The starting design is a 64-residue helical minibinder that rests its second and third helices against a bacterial 5'-nucleotidase C-terminal domain-containing protein. All structures and outcomes here are computed predictions, and none comes from an experiment.

Target sequence: MKVFALSLLVMLMTFAFADDPEHGAFLPAQAAADVLKDYAGADGAFLGAGLIKKTYVADDLSTLLQYPTDELVIVKLNGAQIKQALERSLSLYPEANSSFLQLSGFDVVFAKVSNNGQHIVQVKCNGSDLDESKNYQIAMPSSLGRGGLGYFKIWDKAKITKTFSGVTVETVLKGKRYVETSPRWVASGS

Starting design: EEELEGLSESMLEFYRKLVRKFAQGGPDMEEFEEEFKDFAEKNPDISDKDLFKFYDLLFNKLFN

This is the structural model for those sequences.
């Protein structure tokens, strides 16, 4: 009884501080994106909020997935296109939006109030400033990789450089445990 | 309702078409994405912000 109650309390404390996936960092999805990035050997990974369930099991990150049968792909984007995608994620801020990206390999500082429709203050990729002309490999579920969740103006299937044939995002995430990380979306002035 | 007030006639027509279509067979995300991409390409004068706001309105209506 006491051990069960302590375990429940710890889980409640962890989840009480998680943000909504549609307008800020959502730590379980960041952990899932990390697993996708590492499996793909990519520079980063994107998970869109519309591909994520509102409930999940911490011992099995595959339970986060709305579309578990999506294959894992790598999309080639330059830094300018990555910045465009990050701006698109913030385009309705502070309103929630299903296209909001959850990140691995990127740390973003943004302004809550836009400047001429732009929110991004700084982007780092794996600790270095984002280079707008450099090509990056970005792991994604195949539906997002084809330009889904409204990203079709920035990339489509022609930008997919690798498909892990027969490897679903469910297969990659199954049995993977949530590991808490720092938020990768941070508002400036905090 | 209030969410529909800001839509152009072409947006309202597309909204009604998709709501009717998916009411008959249920939502198919890949088909929705293709239809929306086609609409956006045929309406290049819609600002990116308005287009993205419209995308989110439809996505939530169809998949919520």
């Amino acid at each position: 009884m006491k051990v069960f109650a302590l375990s429940l309390l710890v889980m409640l404390m962890t989840f009480a501080f998680a943000d909504d996936p549609e307008h800020g960092a959502f730590l379980p999805a960041q952990a899932a994106a990390d697993v996708l990035k590492d499996y793909a050997g990519a520079d980063g990974a994107f998970l869109g909020a519309g591909l994520i369930k509102k409930t999940y099991v911490a011992d099995d990150l595959s339970t986060l997935l709305q579309y578990p049968t999506d294959e894992l792909v790598i999309v080639k984007l330059n830094g300018a296109q990555i910045k465009q995608a990050l701006e698109r994620s913030l385009s309705l801020y502070p309103e929630a939006n299903s296209s909001f990206l959850q990140l691995s390999g990127f740390d973003v500082v943004f302004a809550k109030v836009s400047n001429n429709g732009q929110h991004i203050v700084q982007v780092k990729c794996n600790g270095s400033d984002l280079d707008e002309s450099k090509n990056y490999q970005i792991a994604m579920p195949s539906s997002l990789g084809r330009g889904g969740l409204g990203y079709f103006k920035i990339w489509d299937k022609a930008k997919i450089t690798k498909t892990f044939s027969g490897v679903t995002v469910e297969t990659v995430l199954k049995g993977k445990r949530y590991v808490e990380t720092s938020p990768r979306w941070v508002a400036s002035g905090s | 309702e209030e969410e529909l007030e800001g839509l152009s006639e072409s947006m309202l027509e597309f909204y009604r078409k998709l709501v009717r279509k998916f009411a008959q067979g249920g939502p198919d995300m890949e088909e929705f994405e293709e239809e929306f991409k086609d609409f956006a390409e045929k309406n290049p004068d819609i600002s990116d912000k308005d287009l993205f706001k419209f995308y989110d309105l439809l996505f939530n209506k169809l998949f919520n």

On helix 2 of the binder, M29 lies against target Y67, E33 hydrogen-bonds to the backbone of target L149, and F36, K37 and A40 gather around target F152. On helix 3, D48 forms a salt bridge with target K153, F52 covers target R88 and S91, and K53 leans on target L92. Further along, binder Y55 hydrogen-bonds to the target's L149 backbone, D56 hydrogen-bonds to target S98, and F59 sits against target G50, S98 and L149.

Trial 1, M29->K/D48->E/F63->Y, is a large predicted loss against the start. Binder K29 stays on target Y67 and adds a hydrogen bond to target S143, while Y63 makes a backbone hydrogen bond with that same tyrosine. However, the longer E48 loses the salt bridge to target K153. The new bonds may not repay that loss and the cost of bringing a charge into a methionine's place.

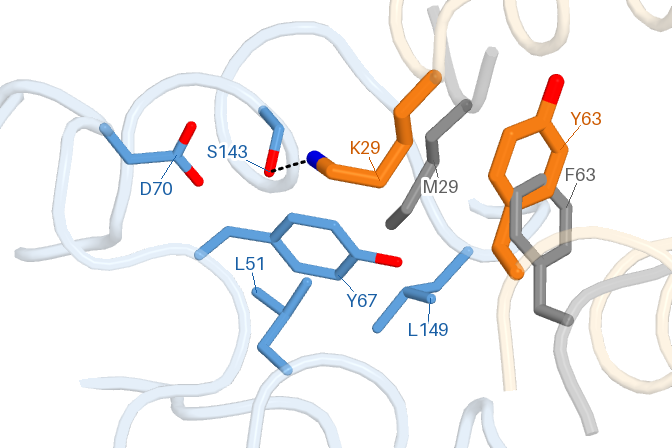
Binder edits M29->K/F63->Y near target Y67 and S143, with old side chains in gray, new ones in orange and target residues in blue. Only one of the repeated predictions is pictured each time, with dashes for its possible hydrogen bonds; only those that persist from model to model count as bonds in the text.

Trial 2, M29->F/E30->D/Y55->F, is far less likely to bind, by the model, which finds no reliable placement for it. Phenylalanine keeps the ring of binder Y55 but lacks the hydroxyl that bonds to the target's L149 backbone. That makes it a plausible cause, although the two helix 2 edits cannot be excluded.

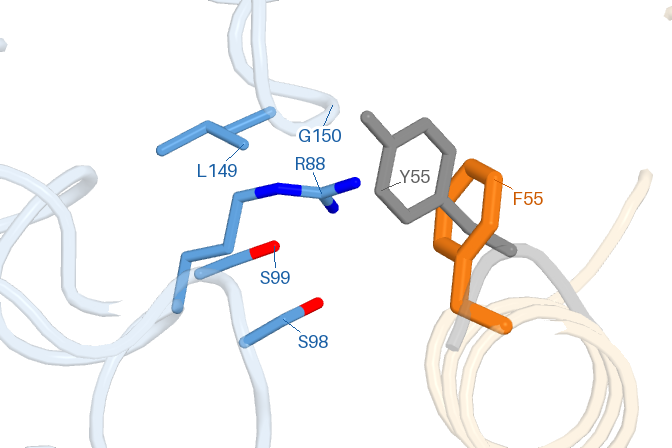
Binder edit Y55->F, drawn on the starting pose, beside target L149 and G150.

With trial 3, M29->L/F52->A/D56->E, predicted affinity rises, and this becomes the running best. Binder L29 keeps a nonpolar contact with target Y67. E56, longer by one methylene, retains the hydrogen bonds to target S98 and now also packs against it. A52 only grazes target R88 and S91, so the large ring there appears dispensable. A closer fit at 56 or less crowding at 52 could explain the gain, but neither is tested alone.

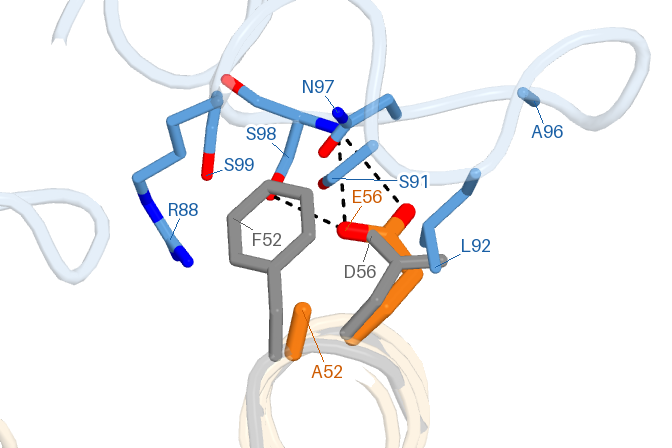
Binder edits D56->E/F52->A among target R88, S91, L92, N97 and S98.

Trial 4, L51->A/K53->E/F63->H, is predicted to bind worse than the running best. Binder A51 gives up a faint touch on target K153, E53 still rests on target L92, and H63 gains a hydrogen bond to target Y67. These contacts do not account for the loss.

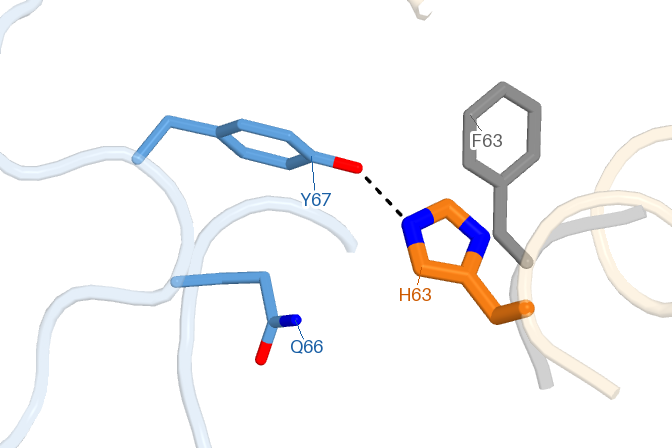
Binder edit F63->H next to target Q66 and Y67.

Trial 5, L29->F/E33->D/K53->R, leaves predicted affinity about level, and the running best stands. Binder F29 spreads beyond target Y67 onto L51, S143 and L149, and R53 finds a salt bridge with target E95. The shorter D33 preserves the bond to the target's L149 backbone. A busier interface brings no net benefit, but phenylalanine at 29 is evidently compatible with docking, which shifts suspicion in trial 2 toward the other edits.

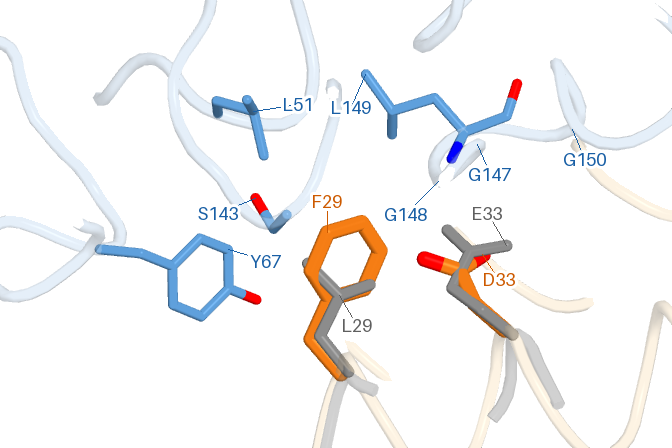
Binder edits L29->F/E33->D by target L51, Y67, S143, G148 and L149.

Trial 6, A52->Y/Y55->F/F59->D, is predicted to destabilize the complex severely, and no dependable binding mode emerges. The binder again lacks its Y55 hydroxyl, and a carboxylate replaces the ring that covered target G50, S98 and L149. Shielding a charge from water there is probably costly, though the three edits cannot be separated.

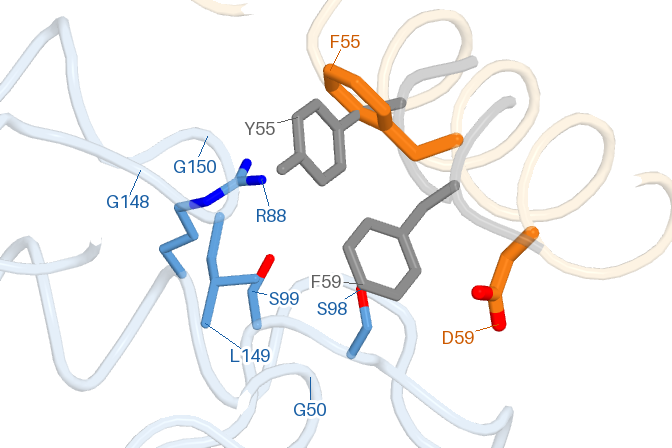
Binder edits Y55->F/F59->D, drawn on the running best's pose, near target G50, S98, L149 and G150.

For trial 7, A52->V/Y55->F/E56->R, predicted affinity falls steeply and the pose becomes uncertain. Binder E56 had been hydrogen-bonded to both the backbone and side chain of target S98. Arginine is a bulky donor and cannot replace a carboxylate as an acceptor, so, together with the missing hydroxyl at 55, it may leave helix 3 poorly anchored.

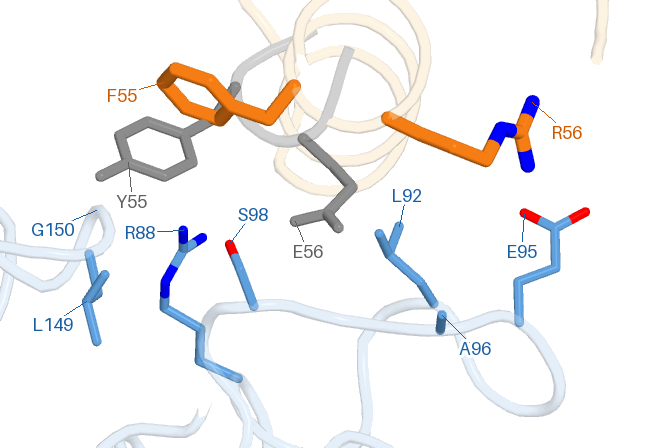
Binder edits Y55->F/E56->R, drawn on the running best's pose, with target L92, S98 and L149.

Trial 8, E30->K/K53->M/F59->L, is predicted to bind much worse. In the running best, binder E30 forms a salt bridge with target R146, and K30 turns that into a close meeting of positive charges. L59 loses the packing on target G50 and L149 and only brushes S98, while M53 draws back from target L92. Repulsion and an underfilled site at 59 are both reasonable explanations.

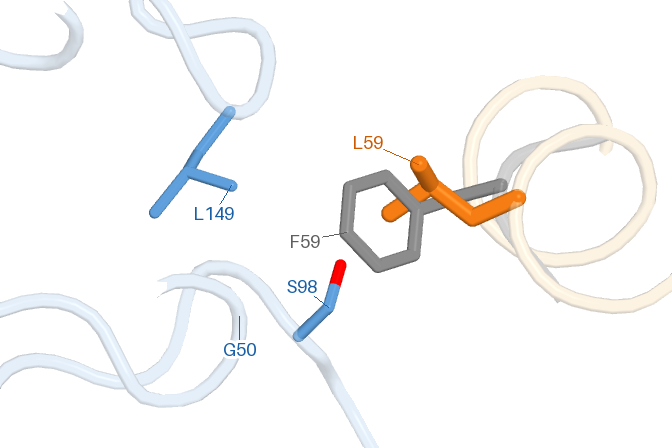
Binder edit F59->L facing target G50, S98 and L149.

Trial 9, L29->T/E33->F/F59->M, brings a heavy predicted loss, with no trustworthy docked structure. Phenylalanine at binder 33 has no side-chain acceptor for the target's L149 backbone, and threonine offers target Y67 less nonpolar surface. Methionine at 59 also trades a flat ring for a flexible chain. Any of these could contribute.

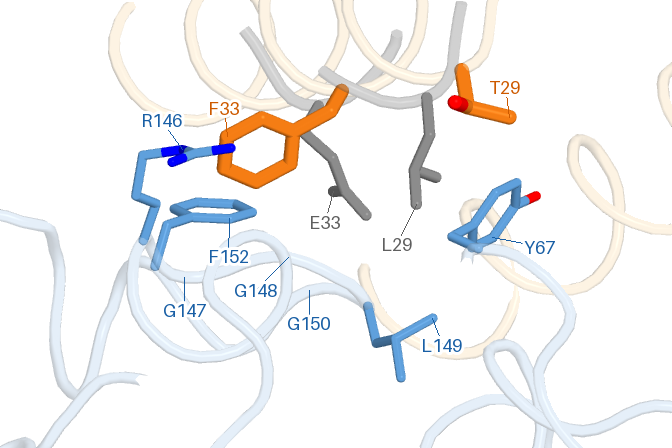
Binder edits E33->F/L29->T near target Y67, G148 and L149.

Trial 10, L29->E/D48->P/F63->V, is much less likely to bind, by the model, and its position on the target is unresolved. Glutamate at binder 29 sets a charge where leucine met target Y67. Proline at 48 removes the partner of target K153 and restricts the backbone of helix 3. These seem likelier causes than losing the marginal contact of binder F63.

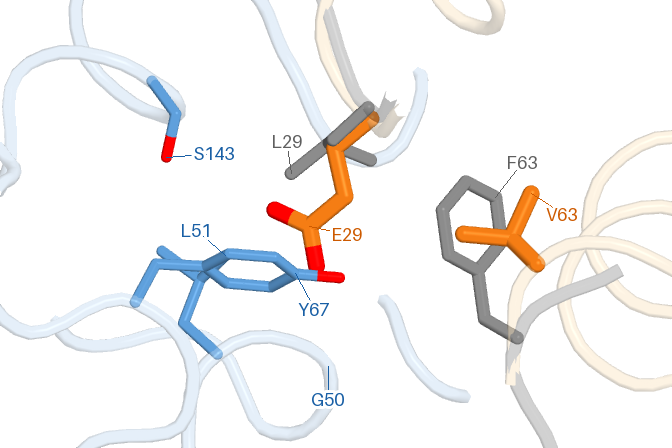
Binder edits L29->E/F63->V, drawn on the running best's pose, beside target L51, Y67 and S143.

Trial 11, E33->D/K37->R/K49->L, is a predicted gain and takes over as the running best. Binder D33 holds the same contacts with target G148 and L149 through a shorter, less flexible side chain. R37 keeps the lysine's contact with target F152 and its salt bridge to target D156, and now packs on D156 too. L49 only skims target S91 and L92, while binder K53 comes away from L92. The broad guanidinium of R37 may fit its site better, but the gain belongs to the set, and D33 also appeared in the neutral trial 5.

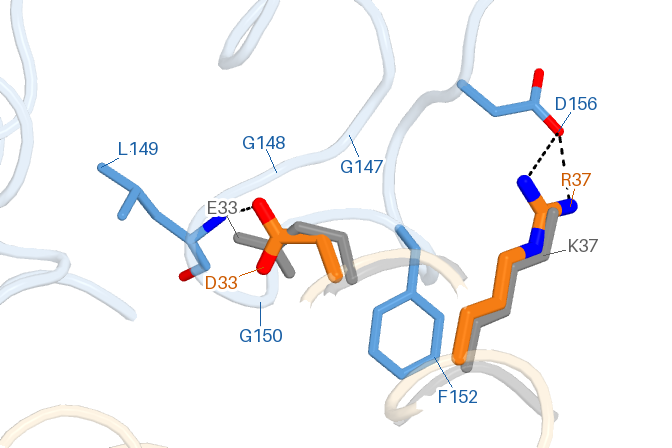
Binder edits E33->D/K37->R with target G148, L149, F152 and D156.

Trial 12, E30->Q/K42->E/F63->Q, is predicted to bind about as well as the running best and is not carried forward. Binder Q30 replaces the salt bridge to target R146 with a hydrogen bond, Q63 bonds to target Y67, and position 42 stays off the interface. Binder R37 also loses hold of target D156. Neither salt bridge looks indispensable, though the new bonds may offset their loss.

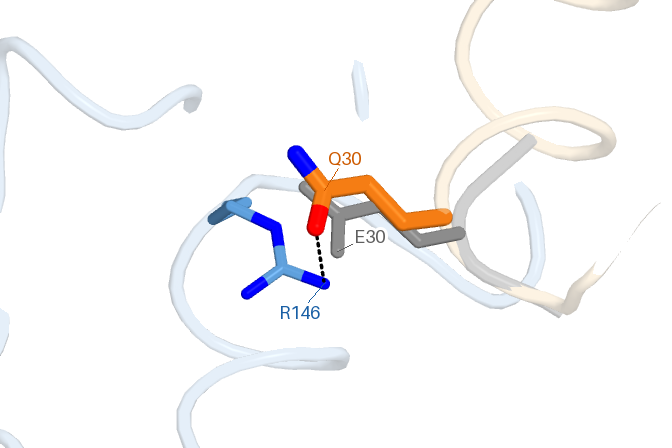
Binder edit E30->Q beside target R146.

Trial 13, S10->A/D45->E/F63->Q, makes no appreciable difference to predicted affinity, so the running best stays. Binder positions 10, in helix 1, and 45, in a loop, make no lasting contact with the target before or after. Q63 again bonds to target Y67, apparently to little effect, perhaps because water can satisfy these groups about equally well.

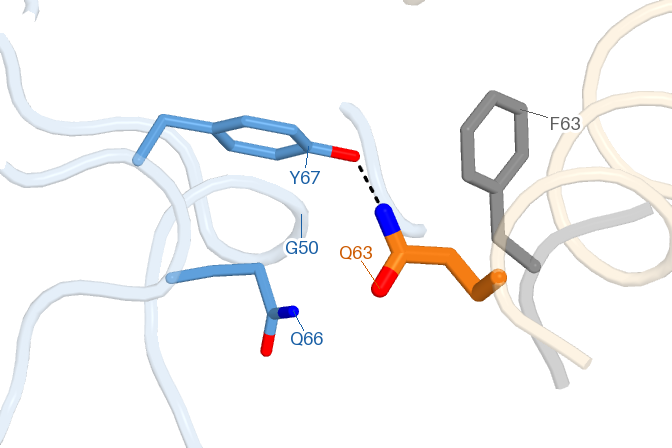
Binder edit F63->Q near target G50, Q66 and Y67.

Trial 14, F36->Y/R37->L/D48->E, is predicted to destabilize the complex. Binder Y36 and L37 both remain against target F152, but leucine cannot pair with target D156, and E48 disengages from target K153, much as in trial 1. Losing both salt bridges around the F152 patch is a plausible reason, although the added hydroxyl at 36 could also matter.

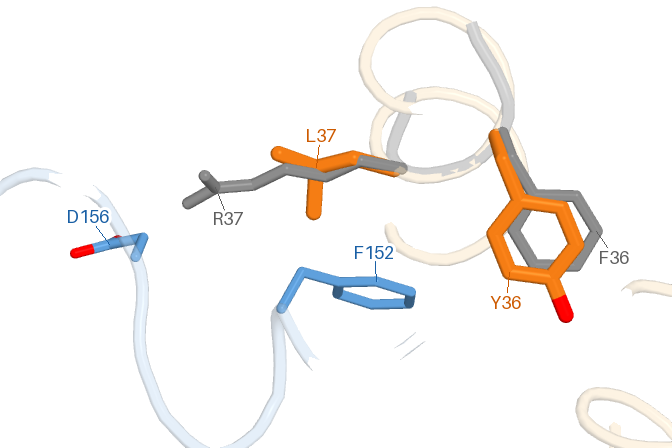
Binder edits R37->L/F36->Y around target F152 and D156.

In trial 15, L29->Y/D33->N/Y55->F, predicted affinity falls sharply, and the model settles on no convincing pose. Both binder side chains that bonded to the target's L149 backbone are altered, with position 33 losing its charge and 55 its hydroxyl. Tyrosine also brings a large, polar-tipped ring to 29. Every variant carrying Y55->F has lost its pose, which implicates the hydroxyl without isolating it.

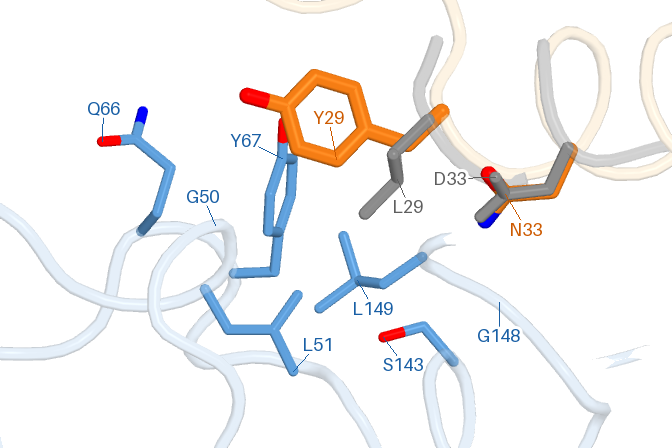
Binder edits L29->Y/D33->N, drawn on the running best's pose, near target Y67, G148 and L149.

The best design overall is that of trial 11, carrying M29->L/E33->D/K37->R/K49->L/F52->A/D56->E. It is predicted to bind far better than the start, and its modelled interface is confident.

Final design: EEELEGLSESMLEFYRKLVRKFAQGGPDLEEFDEEFRDFAEKNPDISDLDLAKFYELLFNKLFN

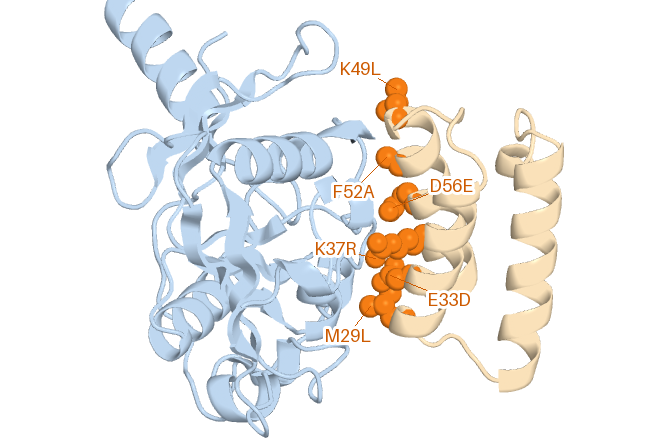
The whole final complex, with the target in pale blue, the binder in pale orange and side chains that differ from the start as orange spheres.

Against this target, the predictions favor a binder that hydrogen-bonds to loop backbone and packs closely around those bonds. The core appears to be tyrosine at binder 55 and an acid at 33, both engaging target L149, plus an acid at 56 for target S98. The best design uses aspartate at 33 and glutamate at 56. Phenylalanine is favored at binder 59, over target G50 and S98, and a nonpolar residue such as leucine at 29, against target Y67. Binder F36, R37 and A40 cover target F152. Around the edge, the favored pairings are binder D48 with target K153, R37 with target D156, and E30, or a neutral glutamine, with target R146. Alanine suffices at binder 52.

Since edits always come in groups, the cautions are inferences. The predictions argue against removing the hydroxyl at binder 55, replacing the ring at 59 or the acid at 33, putting a charge at 29 or a positive charge at 30 or 56, and lengthening the aspartate at 48. Extra hydrogen bonds from binder 63 to target Y67 bring no predicted advantage in any combination tried.